A binder that lies across β-strands has to cover nonpolar side chains while accommodating the charges and backbone groups scattered among them. That was the problem posed by this site on an FeS cluster biogenesis domain-containing protein from Acidiplasma. Every structure and outcome described here was predicted by computation, and none was measured in a laboratory.

Target sequence: MFEYDAGNGKIMVSEGIKKILQNNVLLLKITLEQGPCTDNMCQLIKKPSYEINSDFKYKDSFKIDKDIKIEIPKDIYNSISHERDRVVIKDGISGKIVIRGLSLVGTA

Starting binder, a helical miniprotein of 78 residues: NRRVRREVRRYLEELLRMIEKKPLTQEEVYNYLKDMAKKLGVRLSDESLREAARMVLEDPDNVDYLVDWVTAFIAAEN

The two are predicted to dock like this:
């Protein structure tokens, strides 16, 4: 288990993620989905997502450049820090990367 | 409703543990969610239950996302 600080939050990464990423960068993302609608108002559902890139993509992102390389866009980083999230990044059933513990308050 | 969200999370975490041990069909997941709604005293339409079951099987690792969707269905229908 790798552990990193993200401001006042924590990011915990399972060993399996290192094998998936090798030396690539895990970029955290949010996908927005339209949820159920009532009275012409629709709920907005935030889905944690990711990209795997060969290098860091953004200048103003928070960057972990250690045994694991993680890039966190500014709004997601601010949410993790302000909410003191304990984020878990692990390998899922089909070899997909699973990101848990993102509150995503104040994003998107 | 914080109580409802907490209970939904508990049911979904158990469901995801079951799926990890043994593949479930969409019908089996639908029935689990229908039973959950009954036990929680909330209404969920057949359409919402089928969509939730599809989402569970499509992305069985993302509990926070699934909780958000299921609680959103409950909020819209109650």
């Amino acid at each position: 288990m790798f552990e990193y600080d993200a401001g006042n939050g924590k990011i915990m990464v399972s060993e399996g993620i290192k094998k998936i990423l090798q030396n690539n960068v895990l970029l955290l993302k949010i996908t927005l989905e339209q949820g159920p609608c009532t009275d012409n108002m629709c709920q907005l559902i935030k889905k944690p997502s990711y990209e795997i890139n060969s290098d860091f993509k953004y200048k103003d992102s928070f960057k972990i450049d250690k045994d694991i390389k993680i890039e966190i866009p500014k709004d997601i980083y601010n949410s993790i820090s302000h909410e003191r999230d304990r984020v878990v990044i692990k390998d899922g059933i089909s070899g997909k990367i699973v990101i848990r513990g993102l509150s995503l308050v104040g994003t998107a | 409703n914080r109580r409802v969200r907490r209970e939904v999370r508990r049911y979904l975490e158990e469901l995801l543990r079951m799926i990890e041990k043994k593949p479930l069909t969409q019908e089996e997941v639908y029935n689990y969610l229908k039973d959950m709604a009954k036990k929680l005293g909330v209404r969920l339409s057949d359409e919402s239950l089928r969509e939730a079951a599809r989402m569970v099987l499509e992305d069985p690792d993302n509990v926070d996302y699934l909780v958000d969707w299921v609680t959103a269905f409950i909020a819209a229908e109650n």

The binder's fourth helix laid Tyr65 against the target's Glu33, Ile45 and Lys47, and Trp69, Ala72, Phe73 and Ala76 around the target's Pro36. In the preceding loop, binder Asp61 met the target's Gly92, Ile93, Val98 and Arg100. Each variant was built on the baseline, the best design up to that point, and compared with it. All replacements were in the binder.

Tyr65→Glu sent computed binding down sharply. The tyrosine had rested on the target's Glu33, Ile45 and Lys47 and hydrogen-bonded to Glu33, whereas the variant had no reliable placement. Removing the ring and bringing a negative charge near Glu33 may both have contributed.

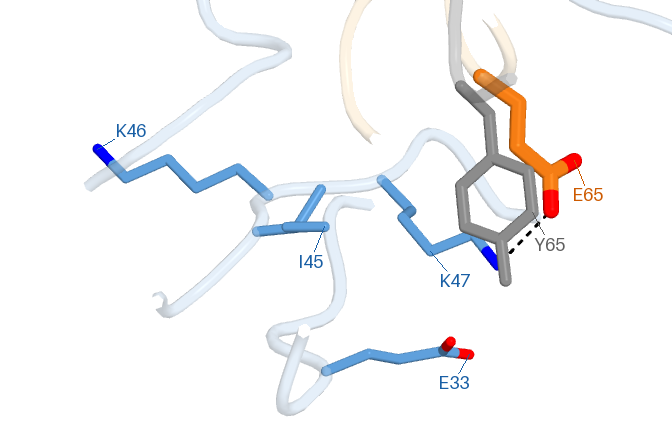
Tyr65→Glu beside target Glu33, Ile45 and Lys47, with the old side chain gray, the new one orange and target residues blue. In every panel, a dashed line is a polar contact in that particular model; only those that persist from model to model count as bonds in the text.

Asp59→Phe/Phe73→Ile scored far below the baseline. Loop residue Asp59 had only grazed the target's Lys47, while Phe73 had covered its Pro36. Aromatic rings stack well on proline, which isoleucine cannot imitate, but no dependable complex emerged and neither replacement could be singled out.

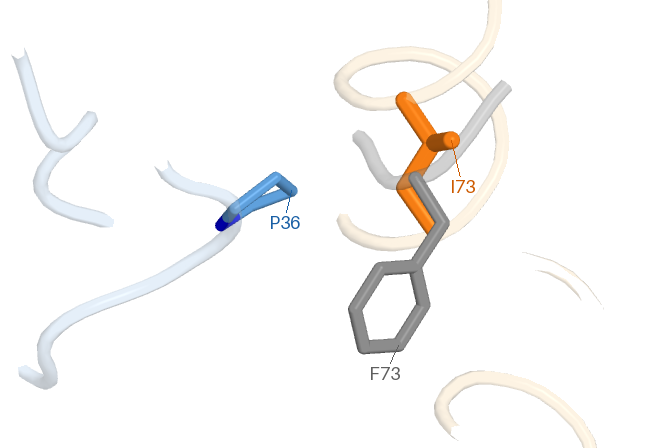
Phe73→Ile beside target Pro36.

Asp59→Glu/Asp61→Asn was expected to help. Longer by a methylene group, Glu59 lay against the target's Lys47 and formed a salt bridge with it. Asn61 kept the hydrogen bond to the target's Ile93 backbone and added Ile93 to its packing on Gly92 and Val98, though the backbone bond to Arg100 was gone. Nearby, binder Pro60 settled on Ile93 and Asn62 bonded to the target's Pro48 backbone. Both replacements entered the baseline, their separate contributions unknown.

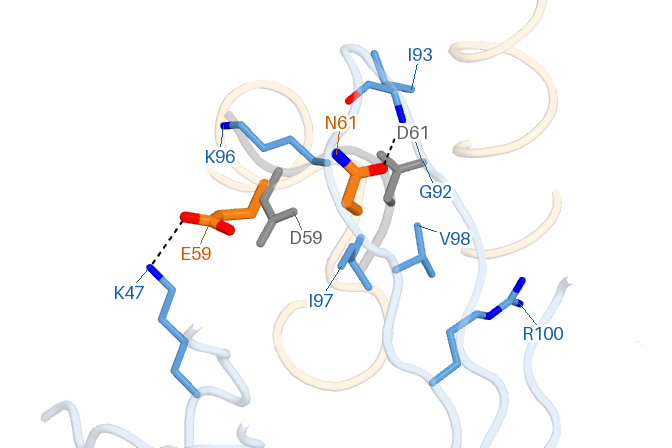
Asp59→Glu/Asp61→Asn with target Lys47, Gly92, Ile93, Val98 and Arg100.

With Val63→Tyr/Trp69→Val, computed binding fell steeply. Tyr63 touched the target's Arg100 as valine had. Trp69, however, had spanned target residues Gln34 to Pro36 and Ile45 and bonded to Glu33, and the small valine reached only Ile45. The binder's Tyr65 also lost its bond to Glu33, and Glu59 and Asp68 lost packing. Shrinking position 69 was a plausible cause, though not an isolated one.

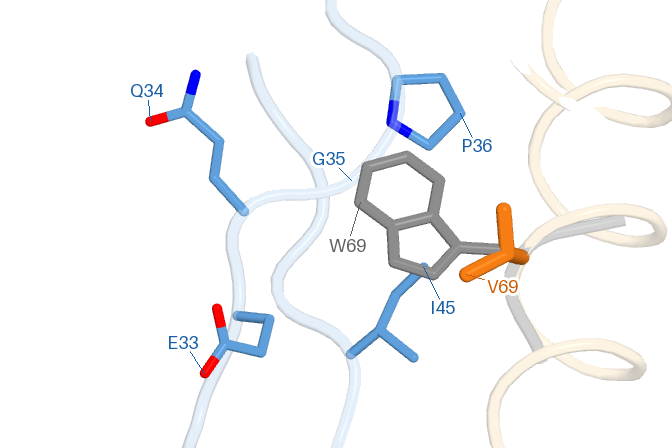
Trp69→Val with target Glu33, Gln34, Gly35, Pro36 and Ile45.

Asn62→Glu/Ala72→Thr was expected to hurt badly. Asn62 had bonded to the target's Pro48 backbone, and Ala72 had sat against Pro36 while its own backbone bonded to Gln43. Glutamate lacks the amide hydrogen donor, and threonine may have crowded the proline, but the binder's position was too uncertain to test either idea.

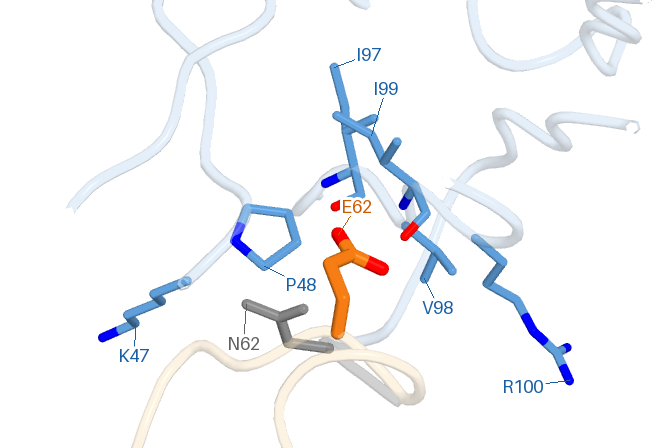
Asn62→Glu, overlaid on the earlier design's pose, near target Lys47, Pro48 and Ile99.

Asn61→Gln/Tyr65→Val also scored far below the baseline, with no convincing arrangement on the target. It lengthened the side chain that bonded to the target's Ile93 backbone and removed the ring lying across Glu33, Ile45 and Lys47. Either change might have sufficed.

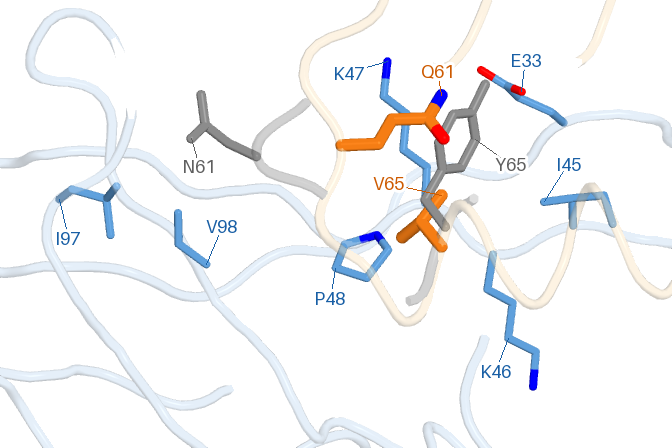
Asn61→Gln/Tyr65→Val, overlaid on the earlier design's pose, with target Glu33, Ile45, Lys47 and Val98.

Glu20→Asp left computed binding essentially unchanged. Both acids, in the binder's first helix, merely brushed the target's Ile93, so shortening the side chain presumably gave up little. Glu20 stayed.

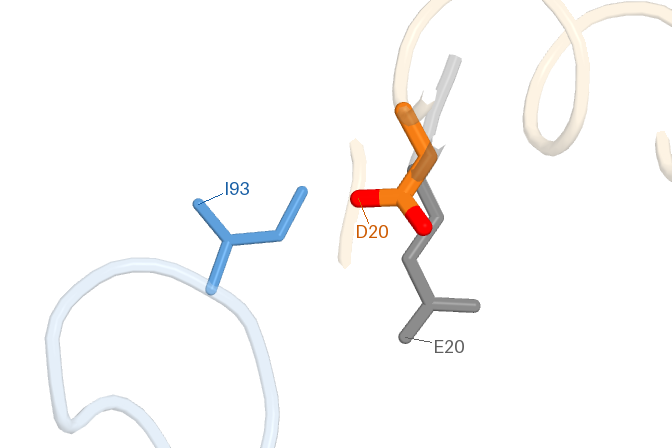
Glu20→Asp beside target Ile93.

Trp69→Met scored about level with the baseline. Methionine reached the target's Gly35 and Ile45 but gave up Gln34, Pro36 and the bond to Glu33. Binder Tyr65 and Ala72 lost their hydrogen bonds too, and Asp68 left Ile45. These contacts were evidently dispensable here, and a long, flexible nonpolar chain may have covered enough surface. Tryptophan was retained.

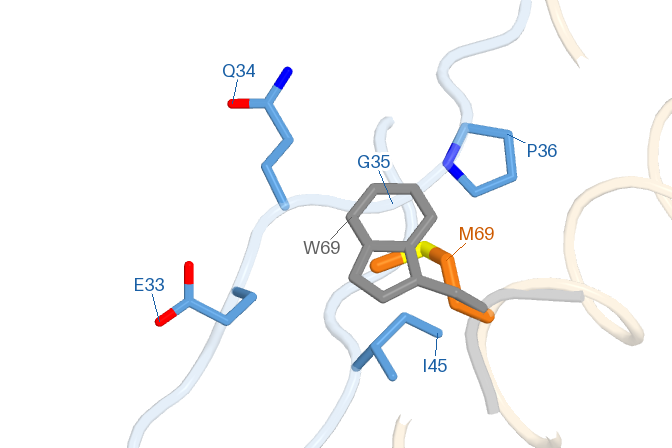
Trp69→Met with target Glu33, Gln34, Gly35, Pro36 and Ile45.

Computed binding went up with Tyr65→Phe. Deleting the hydroxyl removed the hydrogen bond to the target's Glu33, yet the ring still lay on Glu33, Ile45 and Lys47. Binder Phe73 gained contact with the target's Gly35, while Trp69 lost its bond to Glu33 and Pro60 and Asp68 lost packing. A partly buried hydroxyl may not repay the cost of shedding its water, although the contacts alone did not explain the gain. Phe65 joined the baseline.

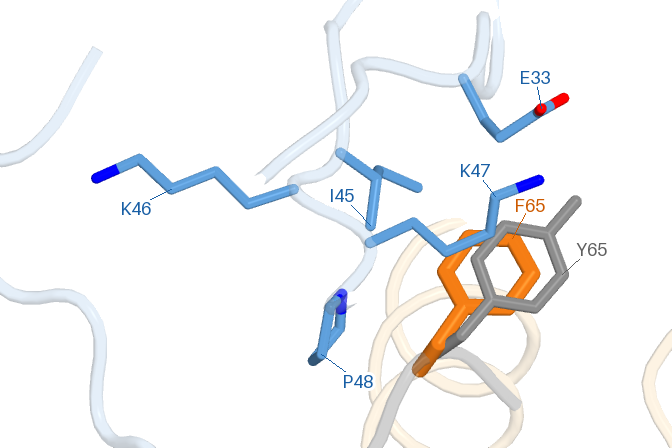
Tyr65→Phe with target Glu33, Ile45 and Lys47.

Asn61→Glu/Asn62→Asp was expected to hurt. Glu61 preserved the contacts with the target's Gly92, Ile93 and Val98, but Asp62 lost the bond to the Pro48 backbone, only skimming Pro48 and Ile99. A salt bridge appeared between binder Asp64 and target Arg100 without offsetting the decline. The missing amide donor, or the added negative charge in an already acidic loop, could have been responsible.

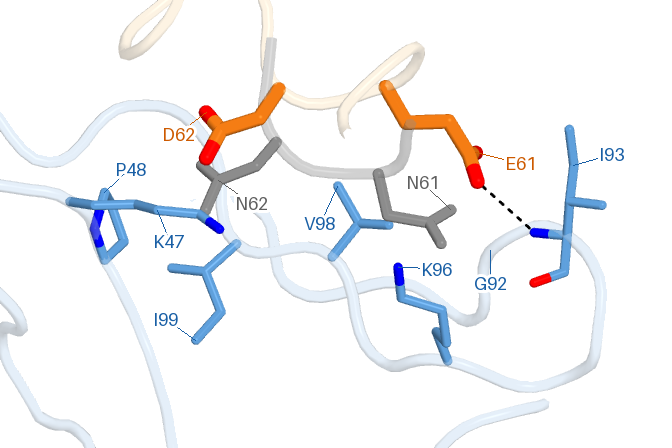
Asn61→Glu/Asn62→Asp with target Pro48, Gly92, Ile93, Val98 and Ile99.

Pro60→Asp/Phe73→Gln brought a large drop in computed binding. Pro60 had been only loosely in touch with the target's Ile93, though proline can stiffen a loop, and Phe73 had covered Gly35 and Pro36. The variant could not be placed with confidence. Like the earlier pair that removed Phe73, it suggested a role for that ring without proving one.

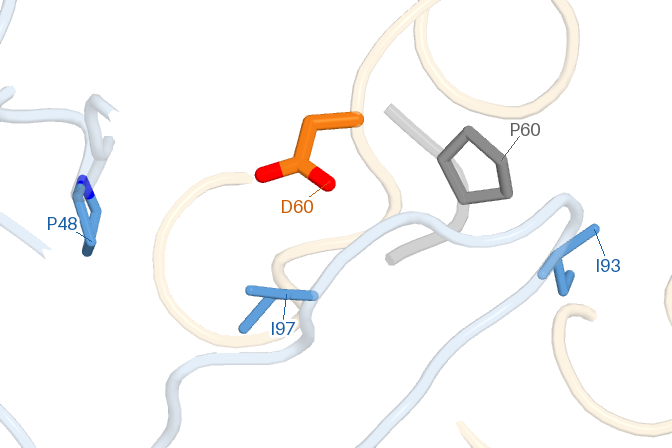
Pro60→Asp, overlaid on the earlier design's pose, near target Pro48, Ile93 and Ile97.

Glu13→Lys/Ala72→Ser scored below the baseline. In the first helix, Glu13 had been at the edge of the target's Arg100, and lysine made no lasting contact. Ser72 still met the target's Pro36. A positive charge near arginine and a hydroxyl against proline were both possible liabilities.

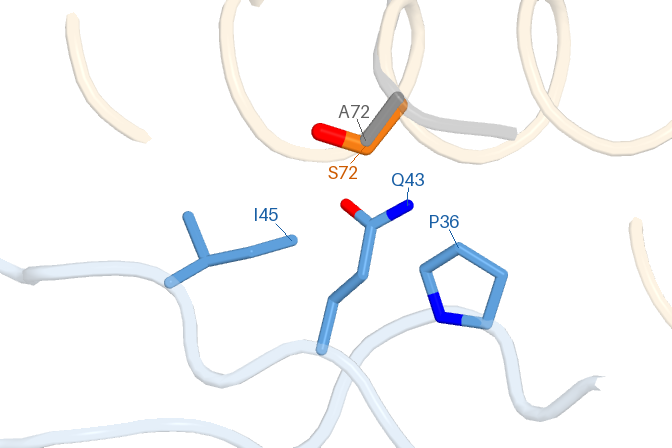
Ala72→Ser with target Pro36, Gln43 and Ile45.

Glu20→Ser/Phe65→Ile was expected to hurt severely, and no credible pose remained. In this baseline Glu20 rested on the target's Ile93, and Phe65 on Glu33, Ile45 and Lys47. Since position 20 had tolerated some shortening, suspicion fell mainly on exchanging a flat ring for a branched chain.

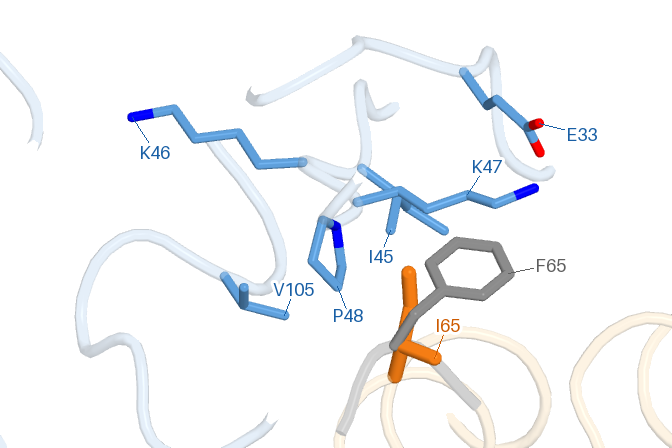
Phe65→Ile with target Glu33, Ile45 and Lys47.

Asp64→Glu lowered computed binding. At the start of the fourth helix, aspartate had hydrogen-bonded to the backbone of the target's Gly101. Glutamate only grazed Ile99, Arg100 and Gly101, although binder Pro60 regained its packing on Ile93. With the charge unchanged, the likely explanation was that the longer chain overshot its partner.

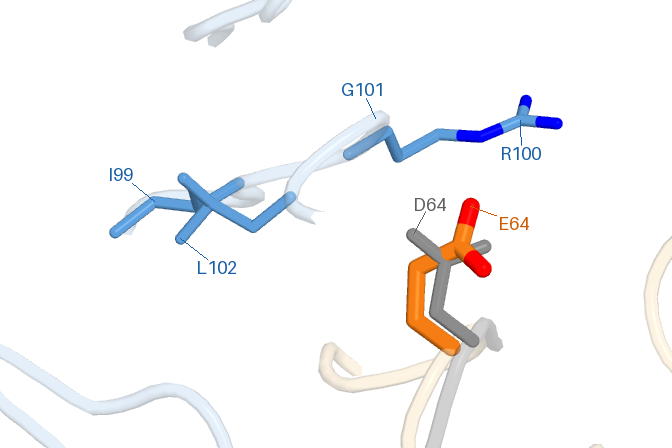
Asp64→Glu with target Ile99, Arg100 and Gly101.

Glu51→Gln/Val63→His scored above the baseline. Position 51, in the third helix, had no persistent target contact in either form. Val63 had touched the target's Arg100, and histidine extended across Val98 as well. That wider coverage was the more visible explanation, although removing a charge at 51 could have acted indirectly. Both replacements were carried forward.

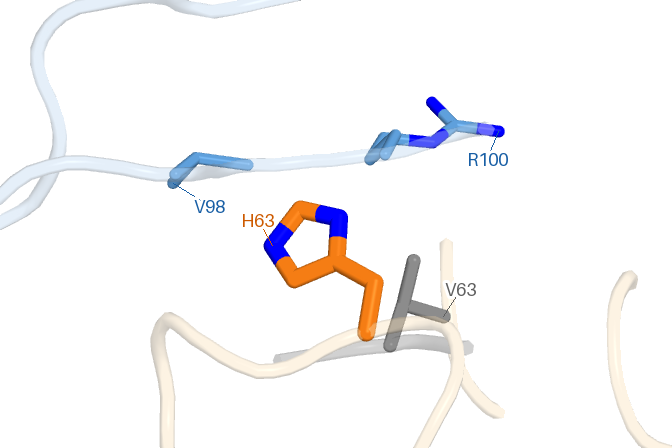
Val63→His with target Val98 and Arg100.

For Glu13→Met/Glu59→Pro, computed binding went down a long way. In this baseline, Glu13 formed a salt bridge with the target's Arg100, and Glu59 with Lys47. Both disappeared: Met13 had no stable partner, and Pro59 met Lys96 instead. The binder shifted, and its Asn61 lost Gly92 and the Ile93 backbone bond. New links, including binder Glu20 to target Lys90 and binder Asn62 to the target's Ile99 backbone, did not compensate.

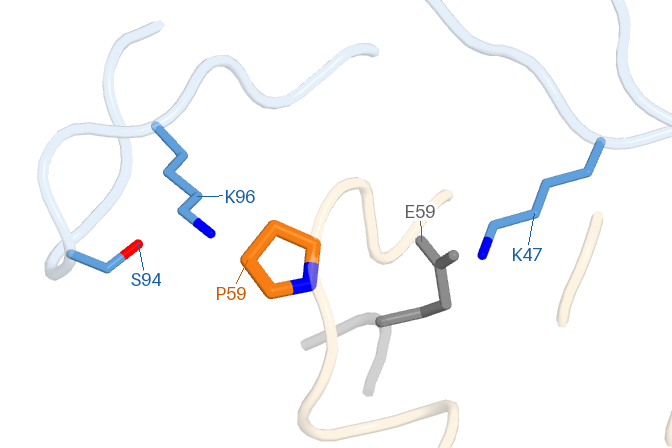
Glu59→Pro with target Lys47, Ser94 and Lys96.

Phe65→Leu scored far below the baseline. The ring's packing on the target's Glu33, Ile45 and Lys47 gave way to an unresolved pose. Because leucine is also hydrophobic and was the only change, this patch appeared to need the breadth and flatness of an aromatic ring.

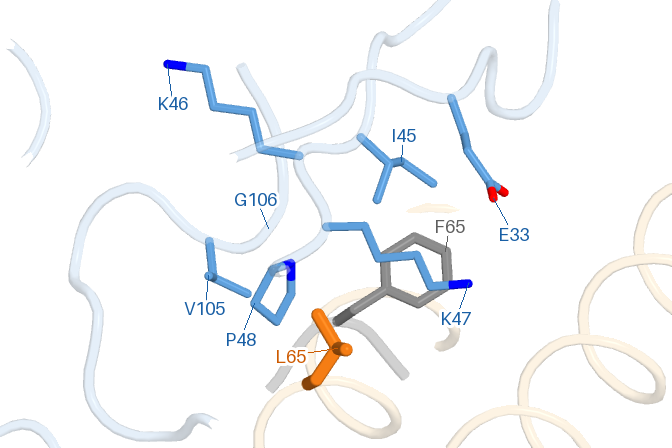
Phe65→Leu with target Glu33, Ile45 and Lys47.

Asn61→Leu was expected to hurt greatly. Leucine kept contact with the target's Val98 but lost Gly92, Ile93 and the backbone hydrogen bond, and binder His63 slipped off Val98. Leucine resembles asparagine in size but has no polar end, which pointed to that bond as an anchor for the loop.

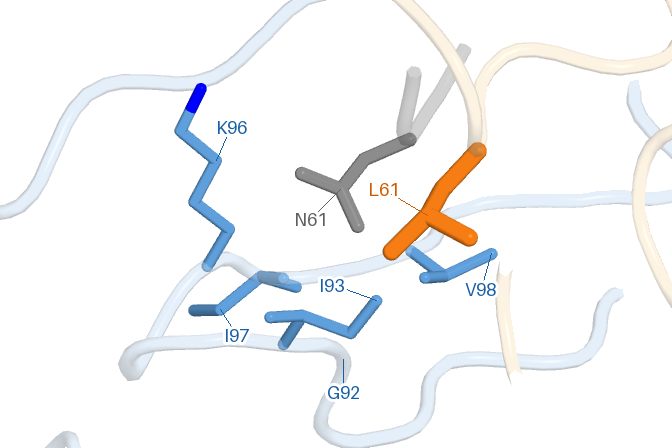
Asn61→Leu with target Gly92, Ile93 and Val98.

The best design overall carried Glu51→Gln/Asp59→Glu/Asp61→Asn/Val63→His/Tyr65→Phe. It scored far above the starting binder, and its interface was predicted with confidence.

Final sequence: NRRVRREVRRYLEELLRMIEKKPLTQEEVYNYLKDMAKKLGVRLSDESLRQAARMVLEEPNNHDFLVDWVTAFIAAEN

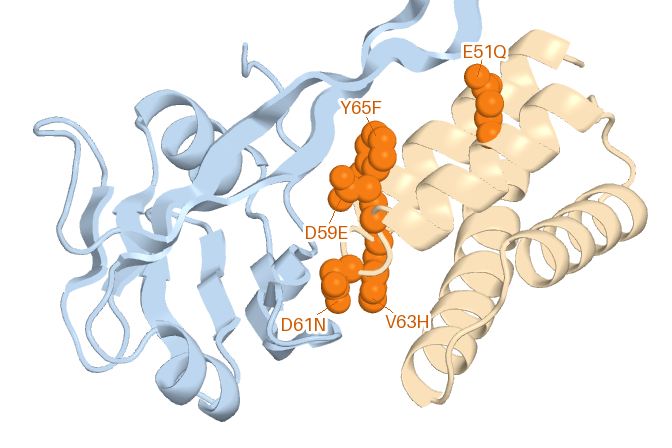
The final complex, with the target pale blue, the binder pale orange and side chains that differ from the start as orange spheres.

On this target, the predictions favored an aromatic helix face joined to a precisely fitted polar loop. The clearest preferences came from single replacements: phenylalanine at binder position 65, over the target's Glu33, Ile45 and Lys47; a hydrogen-bonding side chain at 61, with asparagine in the best design, for the Ile93 backbone; and the short aspartate at 64 for the Gly101 backbone. Position 69 accepted either tryptophan or methionine against Ile45.

Paired replacements gave less certain support to other binder residues: Glu59 and Glu13 opposite the target's Lys47 and Arg100, Asn62 at the Pro48 backbone, His63 over Val98 and Arg100, and a small Ala72 with an aromatic Phe73 around Pro36. The predictions argued against aliphatic or acidic residues at 65, leucine at 61 and a longer acid at 64. More tentatively, they disfavored acids at 62, valine at 69 and removing both salt bridges together.